# Side-chain edits in a minibinder designed against FliW

The target is the flagellar assembly factor FliW from Campylobacter jejuni subsp. jejuni serotype O:2.

Target sequence: MTLAVKCPILGFEETKNMEFSTIDEVFVRLKSLDGKDFSFVLINPYLIRPDYEFDIPTYYQELLSLTPESNMKIFNIVAIAKSIEESTVNFLAPVVINLDNNTMVQVILDTVNYPDFFQADQIANYIKK

Starting binder sequence: GISSYAPKQREEAQEFLKSINGMEMLFKRILEKYPELAEYGNPEVSEAYLEFFRERGIGVRER

The two are predicted to dock like this:
């Protein structure tokens, strides 16, 4: 499905439309449809960090036309290396999707309010054997 | 404001976690089945993305 990007994505500010698709049970993909040619791989944060929660700043809520009843999804960009032990997840800049109107933004959270959220956190830190 | 709390998405994740033998084994299987995931996180694209945050001093984890 196609999502409209409602706020410039860091490093990819010319991309206004992205194709969302499911890869598997863990990962999803956002593929650019304009601007630079790139894709993000993302994870459902609740698979690795069940207490992951933040307040969505009003600015982003307005851009997405969010209400408490919206069909909203949260995903976090991952940088996949050759192994999961070397792979990272961005908990500081989650992607918020409103499936009711097919819009998305990347939210940049304030580190003062979220001192334990890191832009490149090791996924292995959240996996118990 | 609206929180990121996504009860349906959380419930789906909790149900999925009950159905598997742990996330480590699942990740290994997925990376074997879909080697292109490392290409989607292209090191050059990922490096530029990370450099963007470094230049702004945002969210760097200390060891």
């Amino acid at each position: 499905m196609t999502l409209a990007v409602k706020c410039p994505i860091l490093g990819f500010e010319e991309t206004k439309n992205m194709e969302f698709s499911t890869i598997d049970e863990v990962f999803v993909r956002l593929k650019s449809l304009d601007g630079k040619d790139f894709s993000f791989v993302l994870i459902n944060p609740y698979l690795i960090r069940p207490d992951y929660e933040f307040d969505i700043p009003t600015y982003y809520q307005e851009l997405l036309s969010l209400t408490p009843e919206s069909n909203m999804k949260i995903f976090n960009i991952v940088a996949i290396a050759k192994s999961i032990e070397e792979s990272t997840v961005n908990f500081l800049a989650p992607v918020v999707i409103n499936l009711d109107n097919n819009t998305m933004v990347q939210v940049i959270l304030d580190t003062v309010n979220y001192p334990d959220f890191f832009q490149a956190d090791q996924i292995a830190n959240y996996i118990k054997k | 404001g609206i929180s990121s709390y996504a009860p349906k998405q959380r419930e789906e994740a909790q149900e999925f976690l009950k159905s598997i033998n742990g996330m480590e084994m699942l990740f290994k299987r997925i990376l074997e089945k879909y080697p292109e995931l490392a290409e989607y996180g292209n090191p050059e694209v990922s490096e530029a993305y990370l450099e963007f945050f470094r230049e702004r001093g945002i969210g760097v984890r200390e060891r």

All structures and binding outcomes described here come from computational prediction, and none has been measured.

## The binder's first two helices and terminal loops

The first mutant changes the binder's Ala6 to Ile in the N-terminal loop, Gln9 to Arg in helix 1 and Tyr34 to Phe in helix 2. It is a poorer predicted binder than the starting design. Neither can be placed reliably on FliW, so contacts cannot explain the difference.

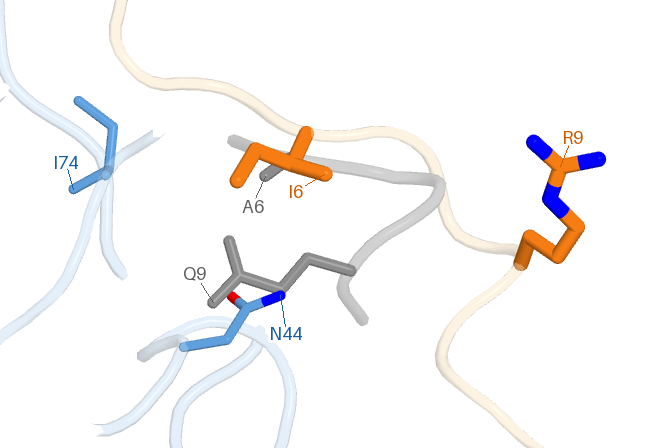
Gln9 to Arg and Ala6 to Ile near target Asn44 and Ile74, with the old binder overlaid on the new pose, old side chains in gray, new ones in orange and target residues in blue. Throughout, dashed lines are the polar contacts of just the one model drawn; the discussion ignores those that don't recur across predictions.

Changing Ala13 to Phe in helix 1 and Phe27 to His in helix 2 is disfavored by the calculation. One edit adds bulk and the other makes a ring more polar, but with the binding mode still uncertain, neither can be singled out.

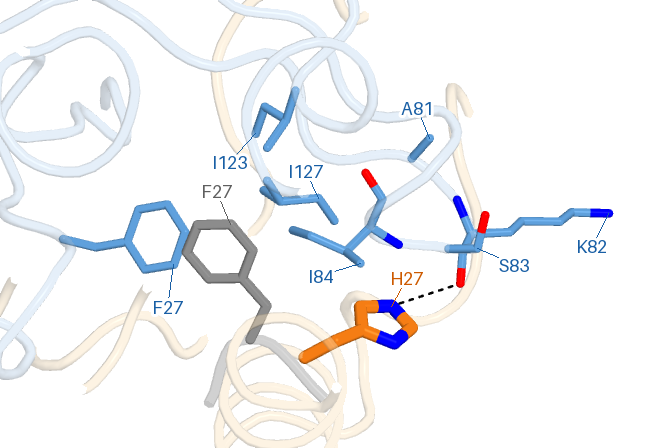
Phe27 to His in the binder, with target residues including Phe27, Ile84, Ile123 and Ile127.

With Ala13 to His in helix 1, plus Glu24 to Ala and Leu26 to Ile in helix 2, predicted affinity is lower. Again there is no dependable complex to interpret, and the starting sequence remains the best design so far.

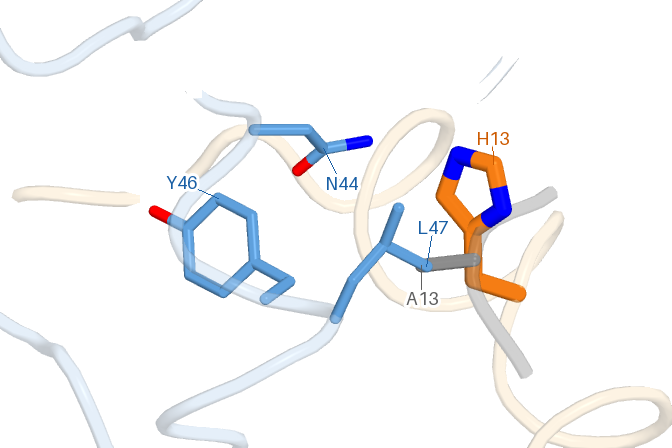
Ala13 to His beside target Asn44, Tyr46 and Leu47.

The next mutant pairs Ile2 to Val with Glu62 to Arg, in the loops at opposite ends of the binder. It is a better predicted binder, and both edits are carried forward. The binder now takes a defined position, in which Val2 makes a backbone-to-backbone hydrogen bond with target Ile56 and rests against target Gln61. Arg62 has no consistent partner, although replacing an acid with a base could alter longer-range electrostatics. The gain cannot be assigned to either edit alone.

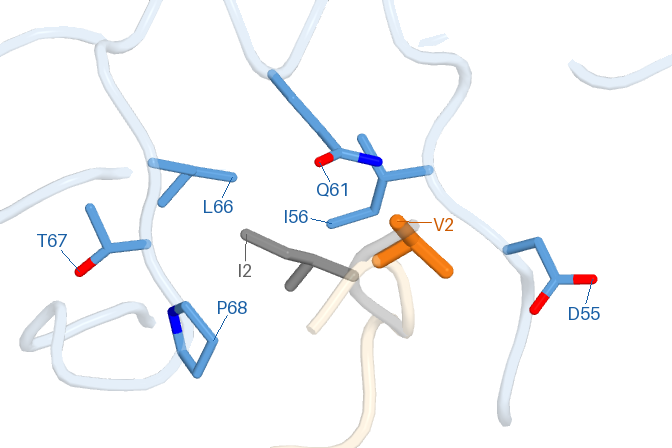
Ile2 to Val among target residues including Ile56, Gln61 and Leu66.

## The contact faces of helices 2 and 3

Leu26 to Pro and Leu37 to Tyr in helix 2, combined with Arg61 to Lys in the C-terminal loop, weaken the modelled interaction. Beforehand, binder Leu26 lies against target Val26, Leu37 meets the target's hydrophobic Ile23, Phe27 and Val41, and Arg61 contacts target Phe118 and forms a salt bridge with target Asp121. The mutant has no reliable placement. Proline may disrupt the helix and tyrosine may crowd the nonpolar patch, but these possibilities are not tested separately.

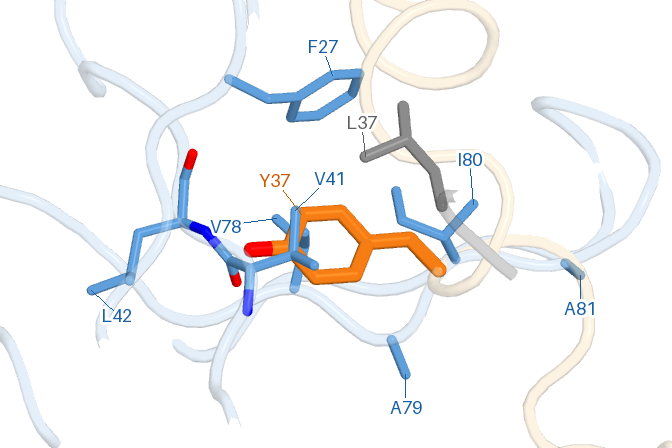
Leu37 to Tyr, overlaid on the earlier design's pose, near target Phe27, Val41 and Ile80.

A mutant carrying Phe27 to Leu and Tyr40 to Ile in helix 2 and Phe53 to Tyr in helix 3 is a poorer predicted binder. All three original rings touch FliW: binder Phe27 meets target Phe27, Ile84 and Ile123, Tyr40 contacts target Ile23 and hydrogen bonds to target Arg29, and Phe53 sits against target Leu10 and Gln119. After the edits, the binding mode becomes uncertain. Lost aromatic surface, or the missing hydroxyl at position 40, could contribute.

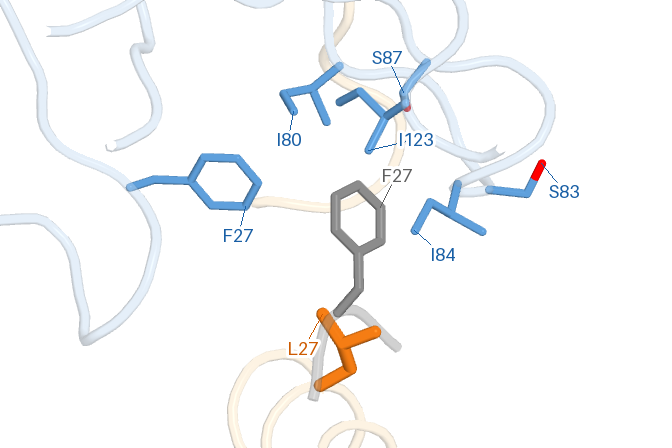
Phe27 to Leu in the binder, overlaid on the earlier design's pose, near target Phe27, Ile84 and Ile123.

Phe27 to Tyr in helix 2, together with Ser46 to Arg in helix 3, is predicted to be neutral. Binder Tyr27 trades its former hydrophobic partners for target Ile127 and Lys128 and a hydrogen bond to target Glu85. Arg46 lies against target Ala79 and Ile80, where serine only grazes Ala79. Other contacts shift too, so gains and losses may cancel. Neither edit is kept.

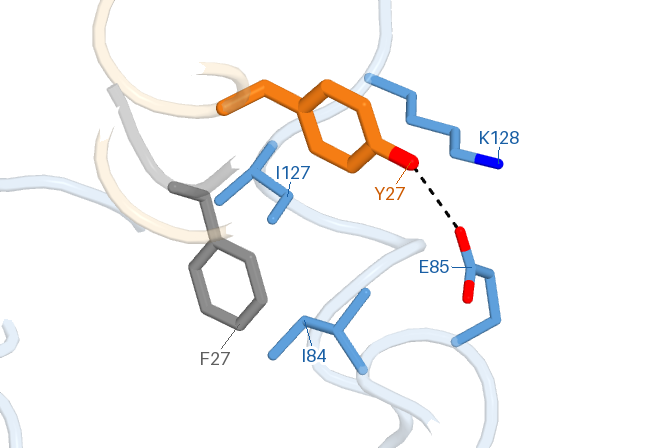
Phe27 to Tyr near target Ile84, Glu85, Ile127 and Lys128, with the old binder overlaid on the new pose.

The single edit Tyr49 to Met, in helix 3, leaves predicted affinity about the same. Tyrosine contacts target Leu10, Phe40 and Ile77 and hydrogen bonds to target Gln106, whereas methionine only brushes target Leu10, Ile77, Asn90 and Gln106. The contacts do not explain why this looser fit is tolerated. Tyr49 stays.

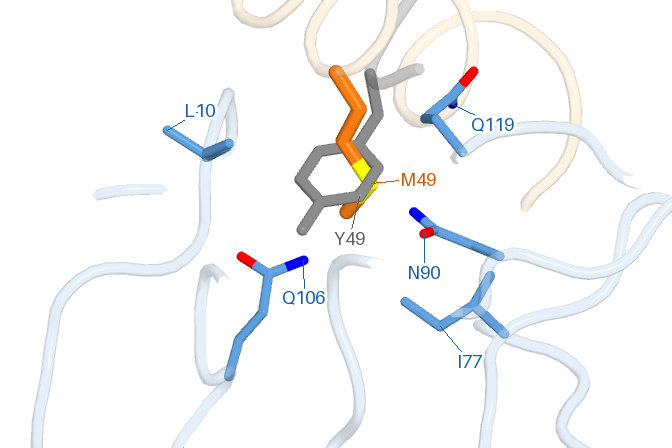
Tyr49 to Met near target Leu10, Ile77, Asn90 and Gln106, with the old binder overlaid on the new pose.

Also in helix 3, Glu47 to Leu is neither favored nor disfavored by the calculation, and is not retained. Neither side chain keeps in contact with FliW, which probably explains why removing the charge matters so little.

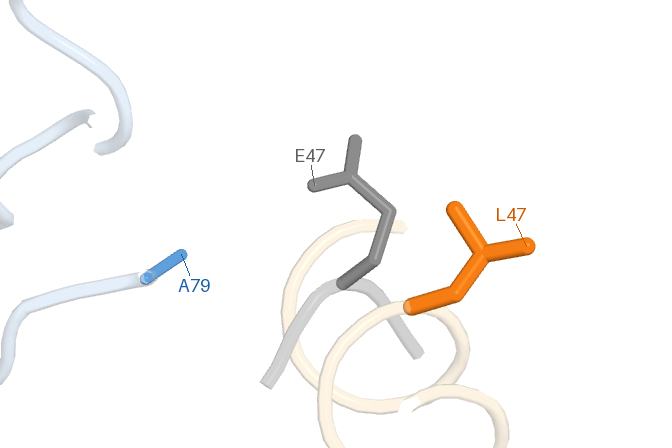
Glu47 to Leu, shown with target Ala79.

## The loops and neighboring helical contacts

When Glu12 to Ile in helix 1 accompanies Ala38 to Ser in helix 2, the modelled interaction gets weaker. The original residues make only glancing contact, with target Lys73 and Ile80 respectively, yet the mutant cannot be positioned with confidence. Such light contacts explain little, although serine's lower helix propensity might affect the binder's own fold.

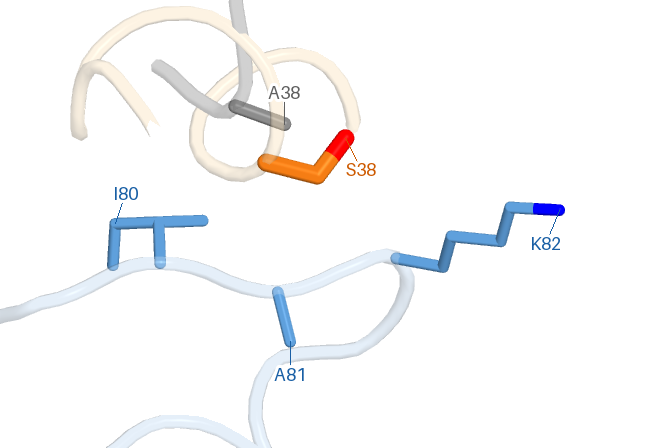
Ala38 to Ser beside target Ile80, Ala81 and Lys82.

Combining Val2 to Leu in the N-terminal loop, Leu31 to Asn in helix 2 and Pro43 to Ser in helix 3 produces no clear change in predicted affinity. Leu2 preserves the backbone bond to target Ile56 and reaches beyond target Gln61 to Leu66, Thr67 and Pro68. Position 31 exchanges packing against target Ser83 for a faint contact with target Ile84, and Ser43 just reaches target Ile80. The wider reach at position 2 may be unimportant or offset by the other edits, and none is adopted.

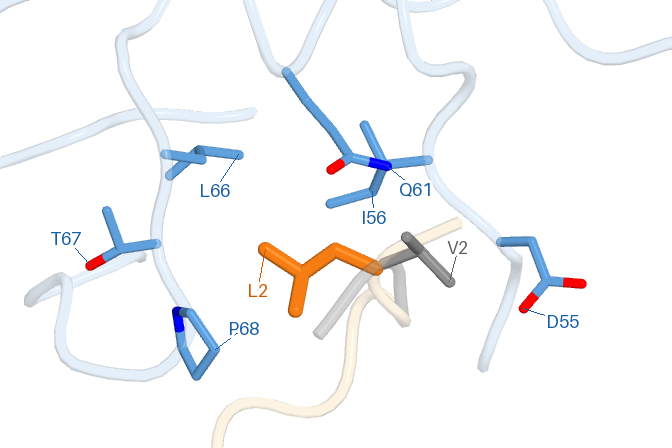
Val2 to Leu with target Ile56, Gln61, Leu66, Thr67 and Pro68.

Phe52 to Tyr in helix 3, with Ile58 to Leu and Arg61 to Asp in the C-terminal loop, is predicted to be neutral. Either ring at position 52 rests on target Leu10, and position 58 stays marginal. Asp61 gives up the arginine's contacts with target Phe118 and Asp121, instead hydrogen bonding to target Gln119 and touching Ala120. Binder Arg62 takes over both the Phe118 contact and the Asp121 salt bridge, suggesting that one arginine can substitute for its neighbor. The best design so far still carries only the Val2 and Arg62 edits.

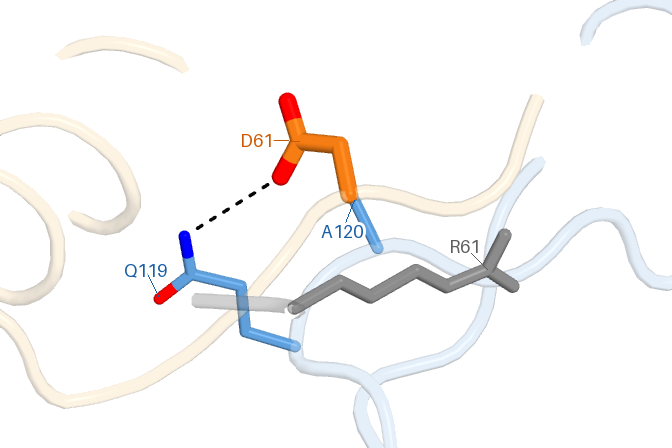
Arg61 to Asp near target Gln119 and Ala120, with the old binder overlaid on the new pose.

The mutant with Arg10 to Tyr in helix 1, Leu37 to Ile in helix 2 and Gly41 to Ala in the following loop has higher predicted affinity and becomes the best design so far. Arg10 contacts target Tyr46 and hydrogen bonds to the backbone of target Pro50, while Tyr10 packs against both residues. Ile37 retains target Ile23 and Phe27 but loses Val41. Ala41 meets target Ile80, where glycine only skims target Val41.

The binder's N-terminal loop also rearranges: Val2 releases target Ile56 and Gln61, and Ser3 moves its hydrogen bond from target Glu53 to Tyr46. Added nonpolar packing is a plausible source of the gain, but this mutant does not isolate any one edit.

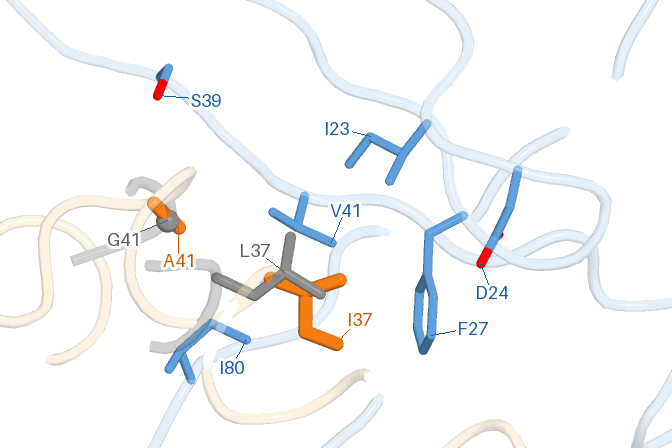
Leu37 to Ile and Gly41 to Ala near target Ile23, Phe27, Val41 and Ile80.

Pro43 to Ile, early in helix 3, leaves the modelled interaction essentially unchanged and is not adopted. Proline has no persistent target contact, whereas isoleucine lies along target Ile80, Ala81 and Lys82. Binder Ser4 meanwhile loses a hydrogen bond to target Glu53, which may offset the new packing.

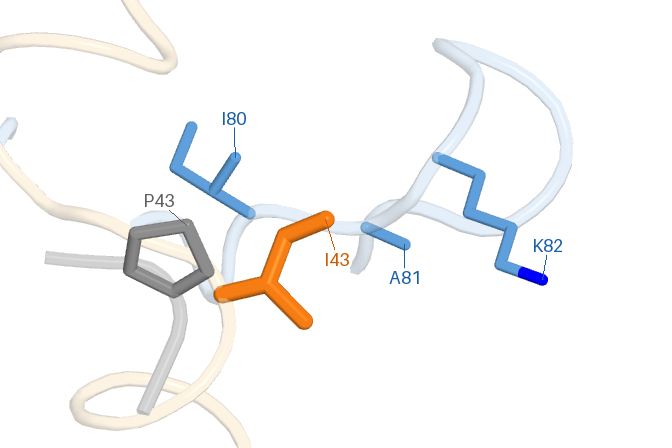
Pro43 to Ile beside target Ile80, Ala81 and Lys82.

In the N-terminal loop, Ala6 to Val is favored by the calculation and is carried forward. Alanine scarcely reaches target Tyr46 and Met72, but valine packs against Met72 and its backbone hydrogen bonds to Tyr46. Binder Val2 regains target Ile56 and Gln61, and Ser3 returns from target Tyr46 to Glu53. The small branched side chain may help seat the loop. Branching is no guarantee, however, since Ile6 appears in a disfavored mutant, albeit with two other edits and a different background.

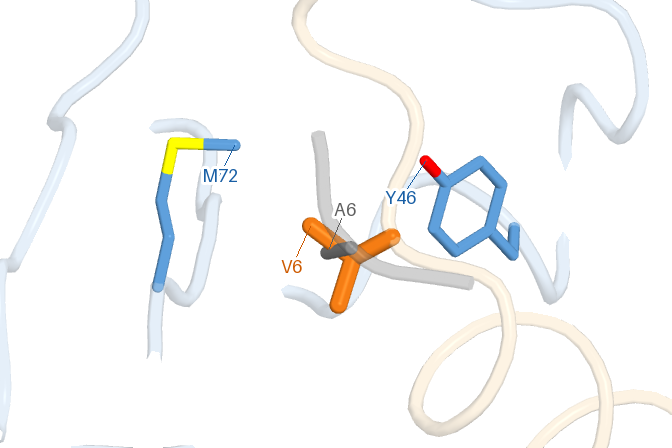
Ala6 to Val with target Tyr46 and Met72.

Made on the design containing Val6, Pro43 to Ile is predicted to be beneficial and is kept. Here proline lightly touches target Ile80 and Ala81, and isoleucine packs against both and against target Lys82. Elsewhere, binder Arg62 gains contact with target Asn125, while Lys33 loses packing against target Asp24. Isoleucine has the same partners as in the neutral mutant, so its benefit appears to depend on the rest of the binder, perhaps on how the N-terminal loop is seated.

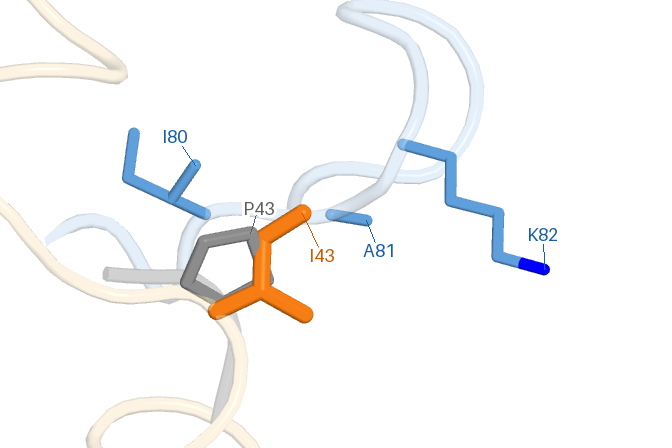
Pro43 to Ile in the Val6 background, beside target Ile80, Ala81 and Lys82.

## The target surfaces around Ile84, Phe118 and Tyr46

Ile30 to Met in helix 2 and Val60 to Ile in the C-terminal loop give a comparable predicted binder, and neither is retained. Met30 keeps target Val26, Phe27 and Ile84 while exchanging target Ile127 for Ile123. Ile60 loses valine's contact with target Phe118 and its backbone pairing with target Gln119. Changes elsewhere, including new packing of binder Phe27 against target Ile84 and Glu85, may compensate.

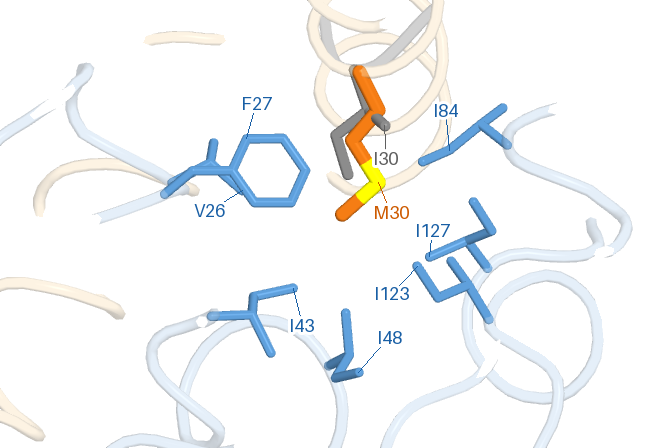
Ile30 to Met among target Val26, Phe27, Ile84, Ile123 and Ile127.

The edit Tyr10 to Arg restores the starting residue in helix 1, and predicted affinity is far lower. Arginine keeps the contact with target Tyr46, hydrogen bonds to the backbones of target Pro50 and Tyr52, and forms a salt bridge with target Glu53. However, tyrosine's packing against Pro50 disappears, binder Ser3 loses its hydrogen bond to Glu53, and binder Tyr5 loses contact with Tyr46 and Glu53. A ring probably suits the aromatic and proline surfaces better, while arginine is costly to desolvate and may compete with the binder's own loop for Glu53. Tyr10 is retained.

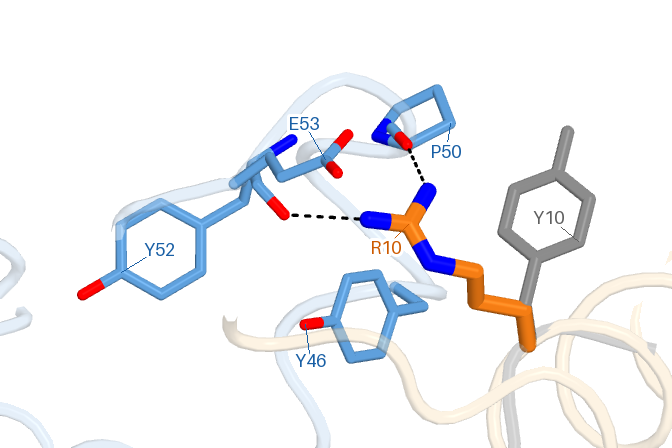
Tyr10 to Arg with target Tyr46, Pro50, Tyr52 and Glu53.

## The whole interface

The best design overall carries Ile2 to Val, Ala6 to Val, Arg10 to Tyr, Leu37 to Ile, Gly41 to Ala, Pro43 to Ile and Glu62 to Arg. It is a far better predicted binder than the starting design, and its interface is modelled with confidence.

Final binder sequence: GVSSYVPKQYEEAQEFLKSINGMEMLFKRILEKYPEIAEYANIEVSEAYLEFFRERGIGVRRR

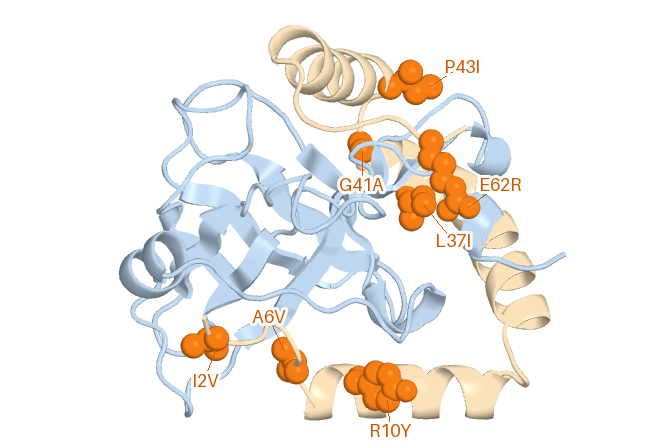
The final complex, with the target in pale blue, the binder in pale orange and side chains that differ from the start as orange spheres.

The predictions favor a binder that covers FliW's nonpolar patches with its helices and pairs with the target backbone through both terminal loops. Single edits give the clearest support to tyrosine at position 10 against target Tyr46 and Pro50, valine at position 6 against target Met72 and, with Val6 present, isoleucine at position 43 along target Ile80 to Lys82.

Other preferences rest on modelled contacts and combined edits. Hydrophobic side chains at binder positions 26, 30 and 37 cover target Val26, Phe27, Val41 and Ile84, and Ala41 meets target Ile80. Binder Tyr34 and Tyr49 combine packing with hydrogen bonds, although methionine is tolerated at 49, and Phe52 and Phe53 cover target Leu10. In the loops, Val2 and Ser4 pair with the backbones of target Ile56 and Phe54, Val60 and Arg62 pair with those of target Gln119 and Ala120, and an arginine complements target Asp121.

The calculation argues most strongly against arginine at position 10, despite its added polar contacts. More tentatively, it disfavors proline within helix 2, bulky rings at positions 13 and 37, and joint removal of the rings at 27 and 40, each seen only alongside other edits.